# Exploring a minibinder's interface with a GCN5 family acetyltransferase

The target is a GCN5 family acetyltransferase from Actinomycetes.

Target sequence: MLPSVRRVTERDVPLVIRLHHAALAAAGAHAGPGPWDDDLEDVAGAYLDAGGEFLVATAGPVVVGMGALRPVDAVTAEVKRMRVLPRWQGRGVGRAIGEALLLRARQLGFGRLVLDTTAQQKAAAGLYTSLGFERTGAAVVAGLPSVLFAREITPAQP

Starting minibinder: MTNREKRLERGETKLDEYAKNKAKKVIKFAKEKGLTIEEVLGKGFSKFEAEKVLKEVKKYLKENQ

Predicted starting complex, target first:
């Protein structure tokens, strides 16, 4: 059974934070406490009010996945915060969220989606390829290699 | 002004405010941990976010020296 995908609510925020840390810890990718996670404490401000989107996937009372859009500029949005609980991985949850984000990006008027991943997150690359993203390059940020992805989309009519 | 144009303008303002606040937190964290700004930005920020925040860090440091 595939979880339901919907917009985040304030009541979800503690569960979103737990999911974020659990998924990163399980993948050995957690950077520890720091300012890089502050967006999760103010999801409305960081995403919804900024013209983006933040979605959760739920199975009953449990938040099992998440994903978000953050505007880069008027035509481009970044896909961020793609996480799925370890026990729910490999079951189509990430794809369901990604497809919902693609629809939301079109509805919000974006023509292009971008993202980066670190080499430590190799499973995520397969997901993005399956969603129609293409690798567009690589970068090094503070000595860490990142892989860049992008997808062109057709925005909803103005 | 269309609804889309209004949304984009509000979104740009919110993103600017967010990046400015994040820059202050990055500066504080880097100082507390003995890290460079670039090291902090590489730990958990996407490339796209890191570039935007770095611009605001440089602006803040110039204005506050």
């Amino acid at each position: 059974m595939l979880p339901s995908v919907r917009r985040v609510t304030e009541r979800d925020v503690p569960l979103v934070i737990r999911l974020h840390h659990a998924a990163l810890a399980a993948a050995g990718a957690h950077a520890g406490p720091g300012p890089w996670d502050d967006d999760l404490e103010d999801v409305a401000g960081a995403y919804l009010d900024a013209g983006g989107e933040f979605l959760v996937a739920t199975a009953g009372p449990v938040v099992v996945g998440m994903g978000a859009l953050r505007p880069v500029d008027a035509v481009t949005a970044e896909v961020k915060r793609m996480r799925v609980l370890p026990r729910w991985q490999g079951r189509g949850v990430g794809r369901a969220i990604g497809e919902a984000l693609l629809l939301r990006a079109r509805q919000l008027g974006f023509g292009r989606l971008v993202l980066d991943t670190t080499a430590q997150q190799k499973a995520a690359a397969g997901l993005y390829t399956s969603l129609g993203f293409e690798r567009t390059g690589a970068a090094v940020v503070a000595g860490l290699p990142s892989v860049l992805f992008a997808r062109e989309i057709t925005p909803a009519q103005p | 002004m269309t609804n889309r144009e209004k949304r984009l303008e509000r979104g740009e303002t919110k993103l600017d405010e967010y990046a400015k606040n994040k820059a202050k937190k990055v500066i504080k964290f880097a100082k507390e941990k003995g890290l460079t700004i670039e090291e902090v930005l590489g730990k958990g920020f996407s490339k796209f976010e890191a570039e935007k925040v770095l611009k605001e860090v440089k602006k803040y440091l110039k204005e506050n020296q």

Every structure and outcome here reflects a computed view of the interface, and none is a laboratory measurement.

## Helix 3 and the aromatic contacts

Candidate 1: what does p.Phe29Tyr + p.Lys47Glu + p.Glu49Tyr do to the binder?

Prediction: The combination is predicted to be deleterious relative to the starting design, our first reference. Originally, binder Phe29 in helix 1 rests on the target's Gly34–Pro35–Trp36 loop. In helix 3, Lys47 touches target Ala139 and Leu148, while Glu49 forms a salt bridge with target Lys80. The candidate has no reliable placement on the target, and the three effects cannot be separated.

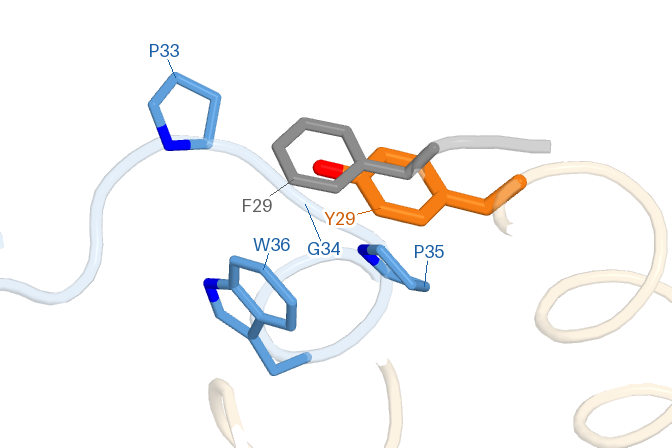
The p.Phe29Tyr substitution beside target Pro35 and Trp36, with the old side chain gray, the new one orange and target residues blue. In every panel, a dashed line is a polar contact in that particular model; the text goes by what most predictions agree on, which may be fewer bonds.

Candidate 2: how does p.Glu49Met fare alone?

Prediction: It is predicted to impair binding. Methionine is flexible but uncharged, so it cannot keep the salt bridge to target Lys80. The binding mode again becomes uncertain, suggesting that the carboxylate helps position the binder.

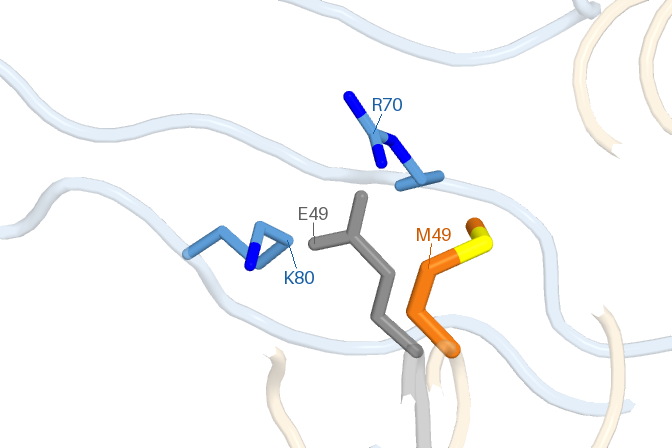
The p.Glu49Met substitution with target Arg70 and Lys80.

Candidate 3: what follows from p.Arg7Ile + p.Phe29Ile + p.Glu49Gln?

Prediction: This candidate is predicted to bind more weakly. Isoleucine cannot reproduce the side-chain hydrogen bond from binder Arg7 to the backbone of target Leu108. Position 29 loses its ring, and position 49 keeps its shape but loses its charge. With no dependable model of the complex, any of these could be responsible.

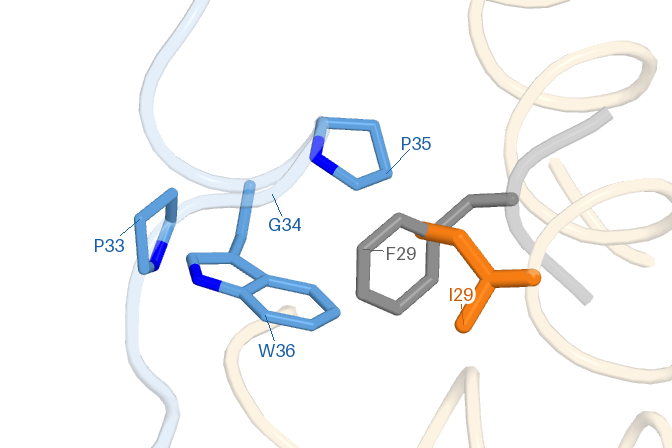
The p.Phe29Ile substitution beside target Pro33 through Trp36.

Candidate 4: what happens with p.Phe48Trp?

Prediction: The substitution is predicted to be beneficial, and this design becomes the reference. Binder Phe48, in helix 3, lies against target strand residues Glu78, Val114 and Leu115. Tryptophan keeps those neighbours and also reaches target Val72 and Asp116, so its larger ring probably covers the surface more fully. Elsewhere, binder Lys22 gains a salt bridge to target Asp38.

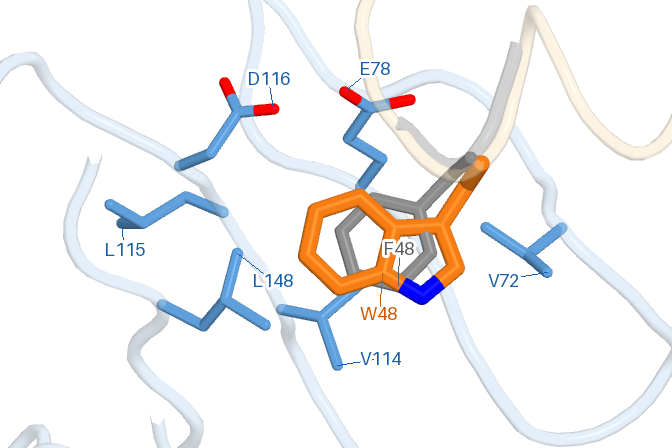
The p.Phe48Trp substitution among target Val72, Glu78, Val114, Leu115 and Asp116.

Candidate 5: how does p.Lys25Arg + p.Glu49Tyr compare?

Prediction: The pair is predicted to be strongly deleterious. Arginine preserves the positive charge that binder position 25 offers target Asp38, whereas tyrosine removes the negative charge facing target Lys80. No trustworthy binding mode emerges. Given candidate 2, losing binder Glu49 is the likelier cause, though it is not isolated here.

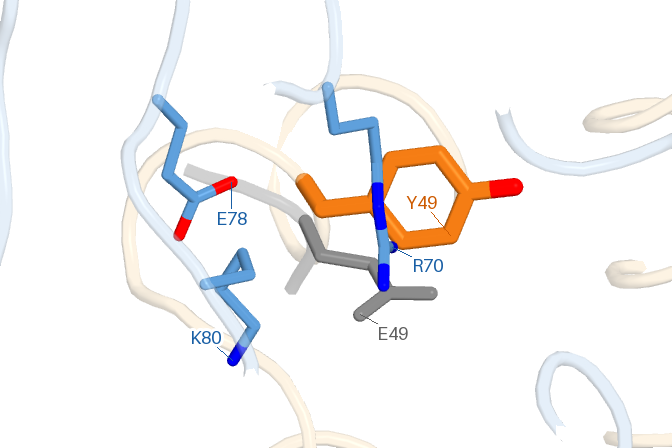
The p.Glu49Tyr substitution with target Arg70, Glu78 and Lys80.

## The binder loop and the face of helix 1

Candidate 6: what is the effect of p.Phe45Tyr?

Prediction: The design is inferior by the score. In the binder's loop, Phe45 touches target Pro35 and Trp36. Tyrosine stays against that tryptophan and hydrogen-bonds to its backbone, but leaves the proline. Binder Asn3 also loses its contacts with target Gln107, Ala156 and Pro158. The added hydrogen bond apparently does not repay the losses.

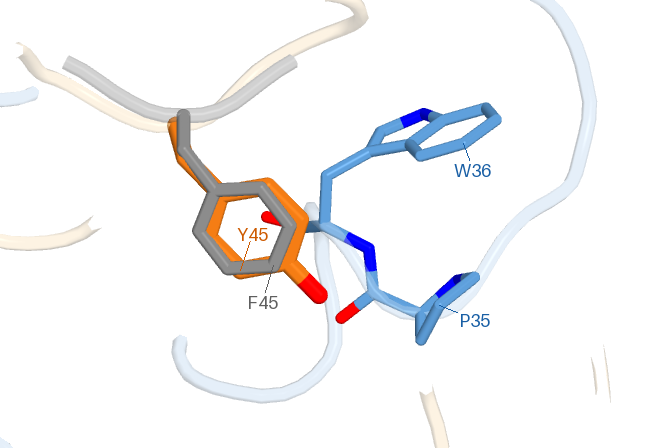
The p.Phe45Tyr substitution beside target Pro35 and Trp36.

Candidate 7: where does p.Leu15Met lead?

Prediction: Binding is predicted to weaken. Binder Leu15, midway along helix 1, sits against target Ala50 and Pro71. Methionine trades the proline for target Arg70, and the binder's Asn3 contacts disappear again. Branched leucine may fit this spot better than a more flexible chain.

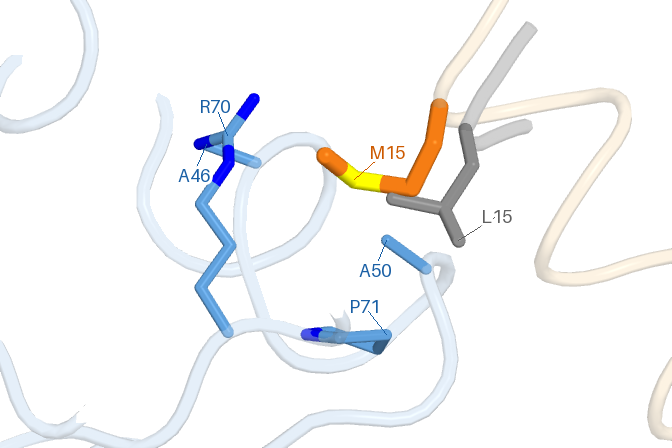
The p.Leu15Met substitution with target Ala50, Arg70 and Pro71.

Candidate 8: what about p.Arg4Lys + p.Phe29Leu + p.Lys47Arg?

Prediction: Together they are predicted to impair binding. Binder Arg4 hydrogen-bonds to the backbones of target Ala74 and Gly109, while lysine holds only the glycine. Binder Leu29 retains target Trp36 but gives up Gly34 and Pro35, and position 47 keeps its partners. The binder's Asn3 contacts go too, although its Tyr18 gains a hydrogen bond to target Asp42. Even conservative substitutions can thin an interface, which may explain this result.

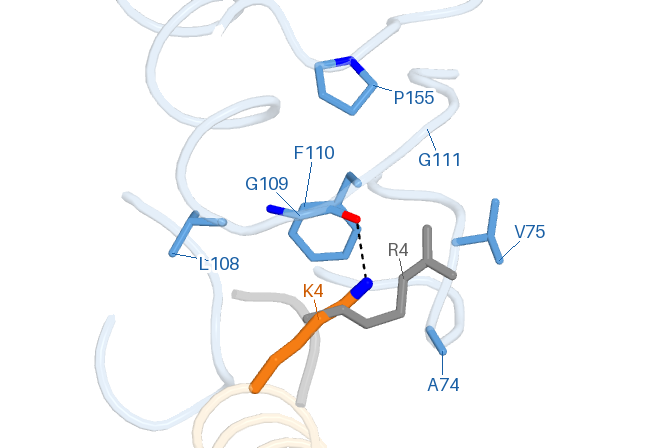
The p.Arg4Lys substitution near target Ala74, Val75 and Gly109.

Candidate 9: what does p.Tyr18Arg + p.Phe45Tyr change?

Prediction: The pair is predicted to be neutral, so the reference stays. Binder Tyr18 touches target Ala46 and Arg70; arginine keeps the alanine and forms a salt bridge with target Asp42. Binder Tyr45 hydrogen-bonds to the backbones of target Pro35 and Trp36, and binder Asn3 again disengages. Because p.Phe45Tyr alone is unfavorable, Arg18 plausibly offsets its cost.

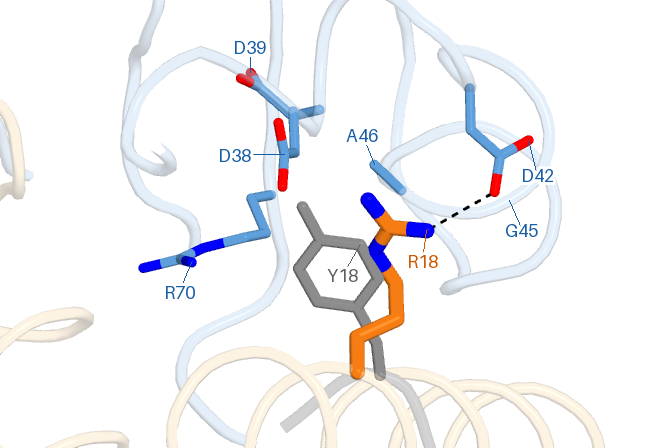
The p.Tyr18Arg substitution with target Asp42, Ala46 and Arg70.

Candidate 10: how does the interface respond to p.Ser46Ala?

Prediction: This design is predicted to bind far more weakly. Ser46, in the binder's loop, hydrogen-bonds to target Glu78. Alanine lacks only the hydroxyl, yet the binder can no longer be placed with confidence. That small group may anchor the loop, help shape the start of helix 3, or both.

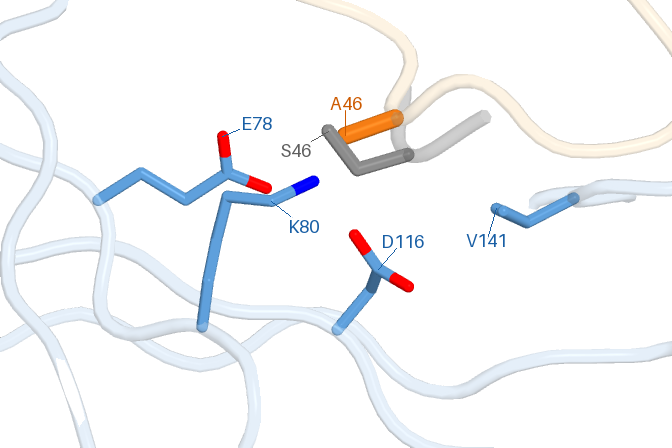
The p.Ser46Ala substitution near target Glu78, Lys80 and Asp116.

Candidate 11: what comes of p.Tyr18Arg + p.Lys22Gln?

Prediction: The pair is predicted to improve binding, and both substitutions enter the reference. Binder Arg18 again pairs with target Asp42, a sensible match for this acidic stretch. Binder Gln22 has no consistent partner here, whereas lysine reaches target Pro35 and Asp38. Binder Glu49 now also nestles against target Arg70 and Lys80.

The new salt bridge is an attractive explanation, but neither substitution is tested alone. The binder's Asn3 contacts vanish here as well, so their loss need not be decisive.

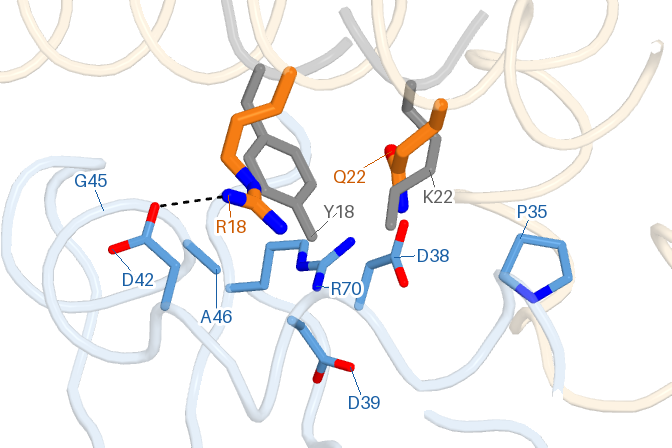
The p.Tyr18Arg + p.Lys22Gln substitutions with target Pro35, Asp38, Asp42 and Ala46.

## The ends of helix 1 and the flanking contacts

Candidate 12: how does p.Arg4Ile + p.Glu39Ala perform?

Prediction: It is predicted to be deleterious. In the reference, binder Arg4 hydrogen-bonds to the backbones of target Ala74, Leu108 and Gly109. Isoleucine has no side-chain donor and merely grazes this region. Binder position 39, in helix 2, makes no lasting contact in either form, which points toward the lost arginine without proving it.

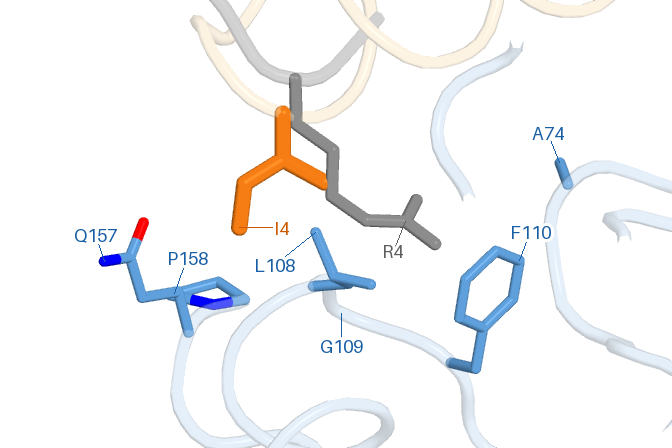
The p.Arg4Ile substitution near target Ala74, Leu108 and Gly109.

Candidate 13: what results from p.Asn3Glu + p.Lys25Arg + p.Phe45Tyr?

Prediction: This candidate is predicted to bind more tightly and becomes the reference, carrying all three substitutions. Binder Arg25 preserves the salt bridge to target Asp38 and adds contact with target Pro35, which binder positions 26 and 45 relinquish. Binder Tyr45 remains against target Trp36, and position 3 has no stable partner before or after.

Arginine may take over covering the proline, making Tyr45 easier to accommodate than in candidate 6. The gain can only be assigned to the combination.

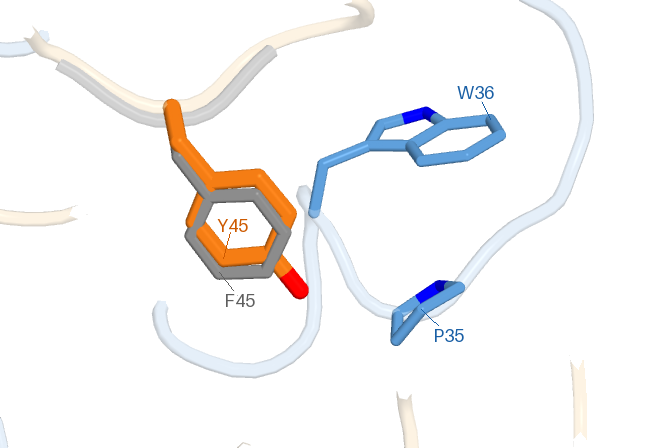
The p.Phe45Tyr substitution with target Pro35 and Trp36.

Candidate 14: what does p.Leu15Phe + p.Lys47Ser bring?

Prediction: By the score, it is inferior to the reference. Binder Phe15 keeps target Arg70 and reaches Val72, but abandons Ala50 and Pro71. Binder Ser47 adds hydrogen bonds to target Asp116 and Ser146 while losing Leu148. Binder Trp48 also loses target Val72, and binder Arg4 sheds hydrogen bonds. These distant losses suggest a shifted fit that the new polar contacts do not compensate for.

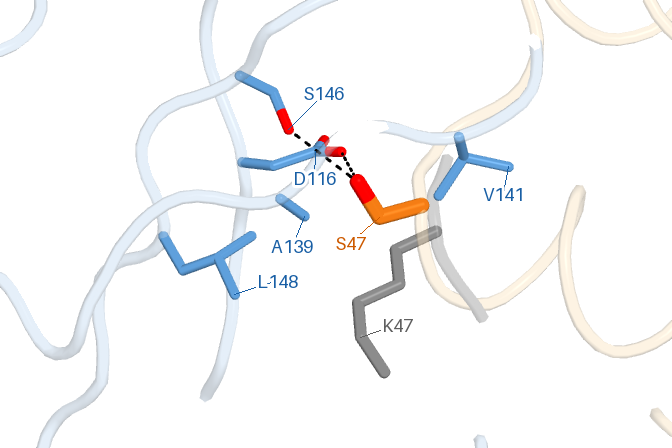
The p.Lys47Ser substitution among target Asp116, Ser146 and Leu148.

Candidate 15: what happens with p.Leu15Met + p.Lys47Leu?

Prediction: The pair is predicted to impair binding. Binder Met15 holds target Ala50 and Pro71 but loses Arg70. Binder Leu47 keeps the backbone hydrogen bond to target Asp116 and the contact with Leu148, and adds target Val141. The contacts alone do not explain the decline, although methionine is also unfavorable in candidate 7.

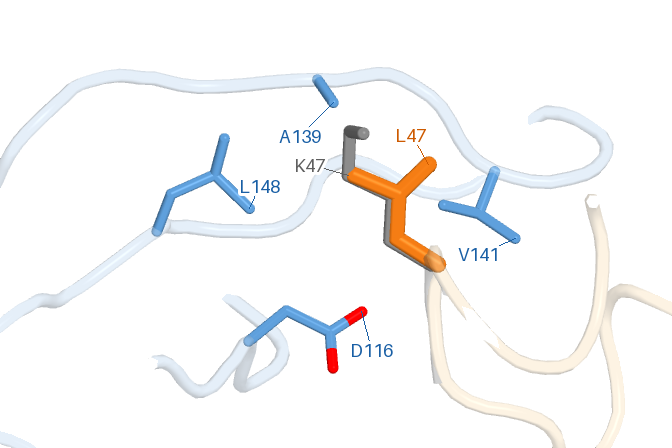
The p.Lys47Leu substitution with target Asp116, Val141 and Leu148.

Candidate 16: how does p.Phe29Ile fare by itself?

Prediction: It is predicted to be deleterious. The ring of binder Phe29 spans target Gly34, Pro35 and Trp36, while isoleucine reaches only the proline. A broad aromatic face probably suits this loop better than a compact, branched side chain.

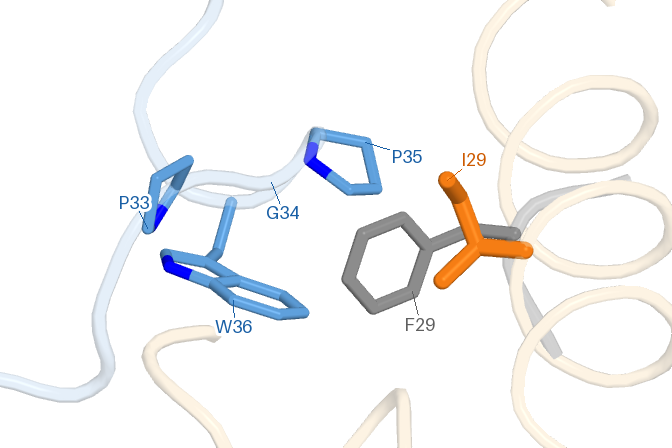
The p.Phe29Ile substitution beside target Gly34, Pro35 and Trp36.

Candidate 17: what is the outcome of p.Arg7Tyr + p.Phe29Leu?

Prediction: The design is predicted to bind more weakly. Binder position 7 exchanges its hydrogen bond to the backbone of target Leu108 for one to target Leu48, and touches target Gly51. Binder Leu29 misses target Gly34, and binder Val40 loses target Trp36, although binder Gln22 picks up target Pro35. Reduced coverage of the loop would fit candidate 16, but Tyr7 may contribute too.

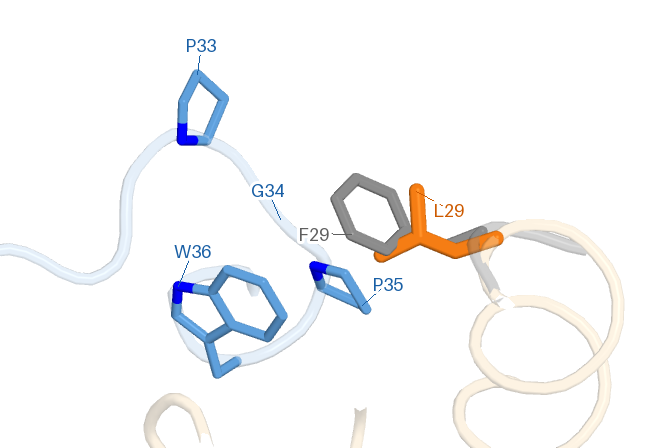
The p.Phe29Leu substitution beside target Gly34, Pro35 and Trp36.

## The whole interface

The best design is candidate 13, which carries p.Asn3Glu + p.Tyr18Arg + p.Lys22Gln + p.Lys25Arg + p.Phe45Tyr + p.Phe48Trp. It is predicted to bind far more tightly than the starting design, with a confidently modelled interface.

Final minibinder: MTEREKRLERGETKLDERAKNQAKRVIKFAKEKGLTIEEVLGKGYSKWEAEKVLKEVKKYLKENQ

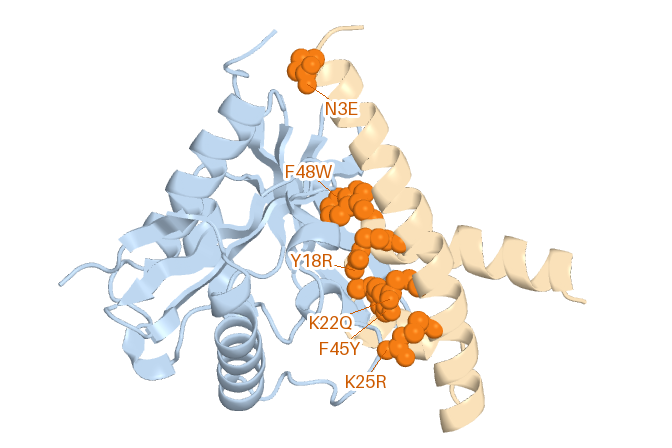
The final complex, with the target pale blue, the binder pale orange and side chains that differ from the start as orange spheres.

The predictions favor broad aromatic side chains at two binder positions: Trp48 over the target strands around Val114, and Phe29 across the target's Gly34–Trp36 loop. At binder position 15, they prefer leucine against target Ala50 and Pro71.

They also favor specific polar partners. Binder Ser46 supplies a hydroxyl to target Glu78, and binder Glu49 offers a negative charge to target Lys80 and Arg70. Along helix 1, the best design uses Arg18 and Arg25 to meet target Asp42 and Asp38, and Arg4 and Arg7 to donate hydrogen bonds to the target backbone. Support for these arginines comes from combined substitutions, as it does for binder Glu3, Tyr45 and Gln22, which hydrogen-bonds to target Asp38 in the final model.

The predictions argue against removing the binder's Ser46 hydroxyl or Glu49 charge, making position 29 aliphatic, or replacing Leu15 with methionine. They also suggest judging any new hydrogen bond alongside the packing it displaces.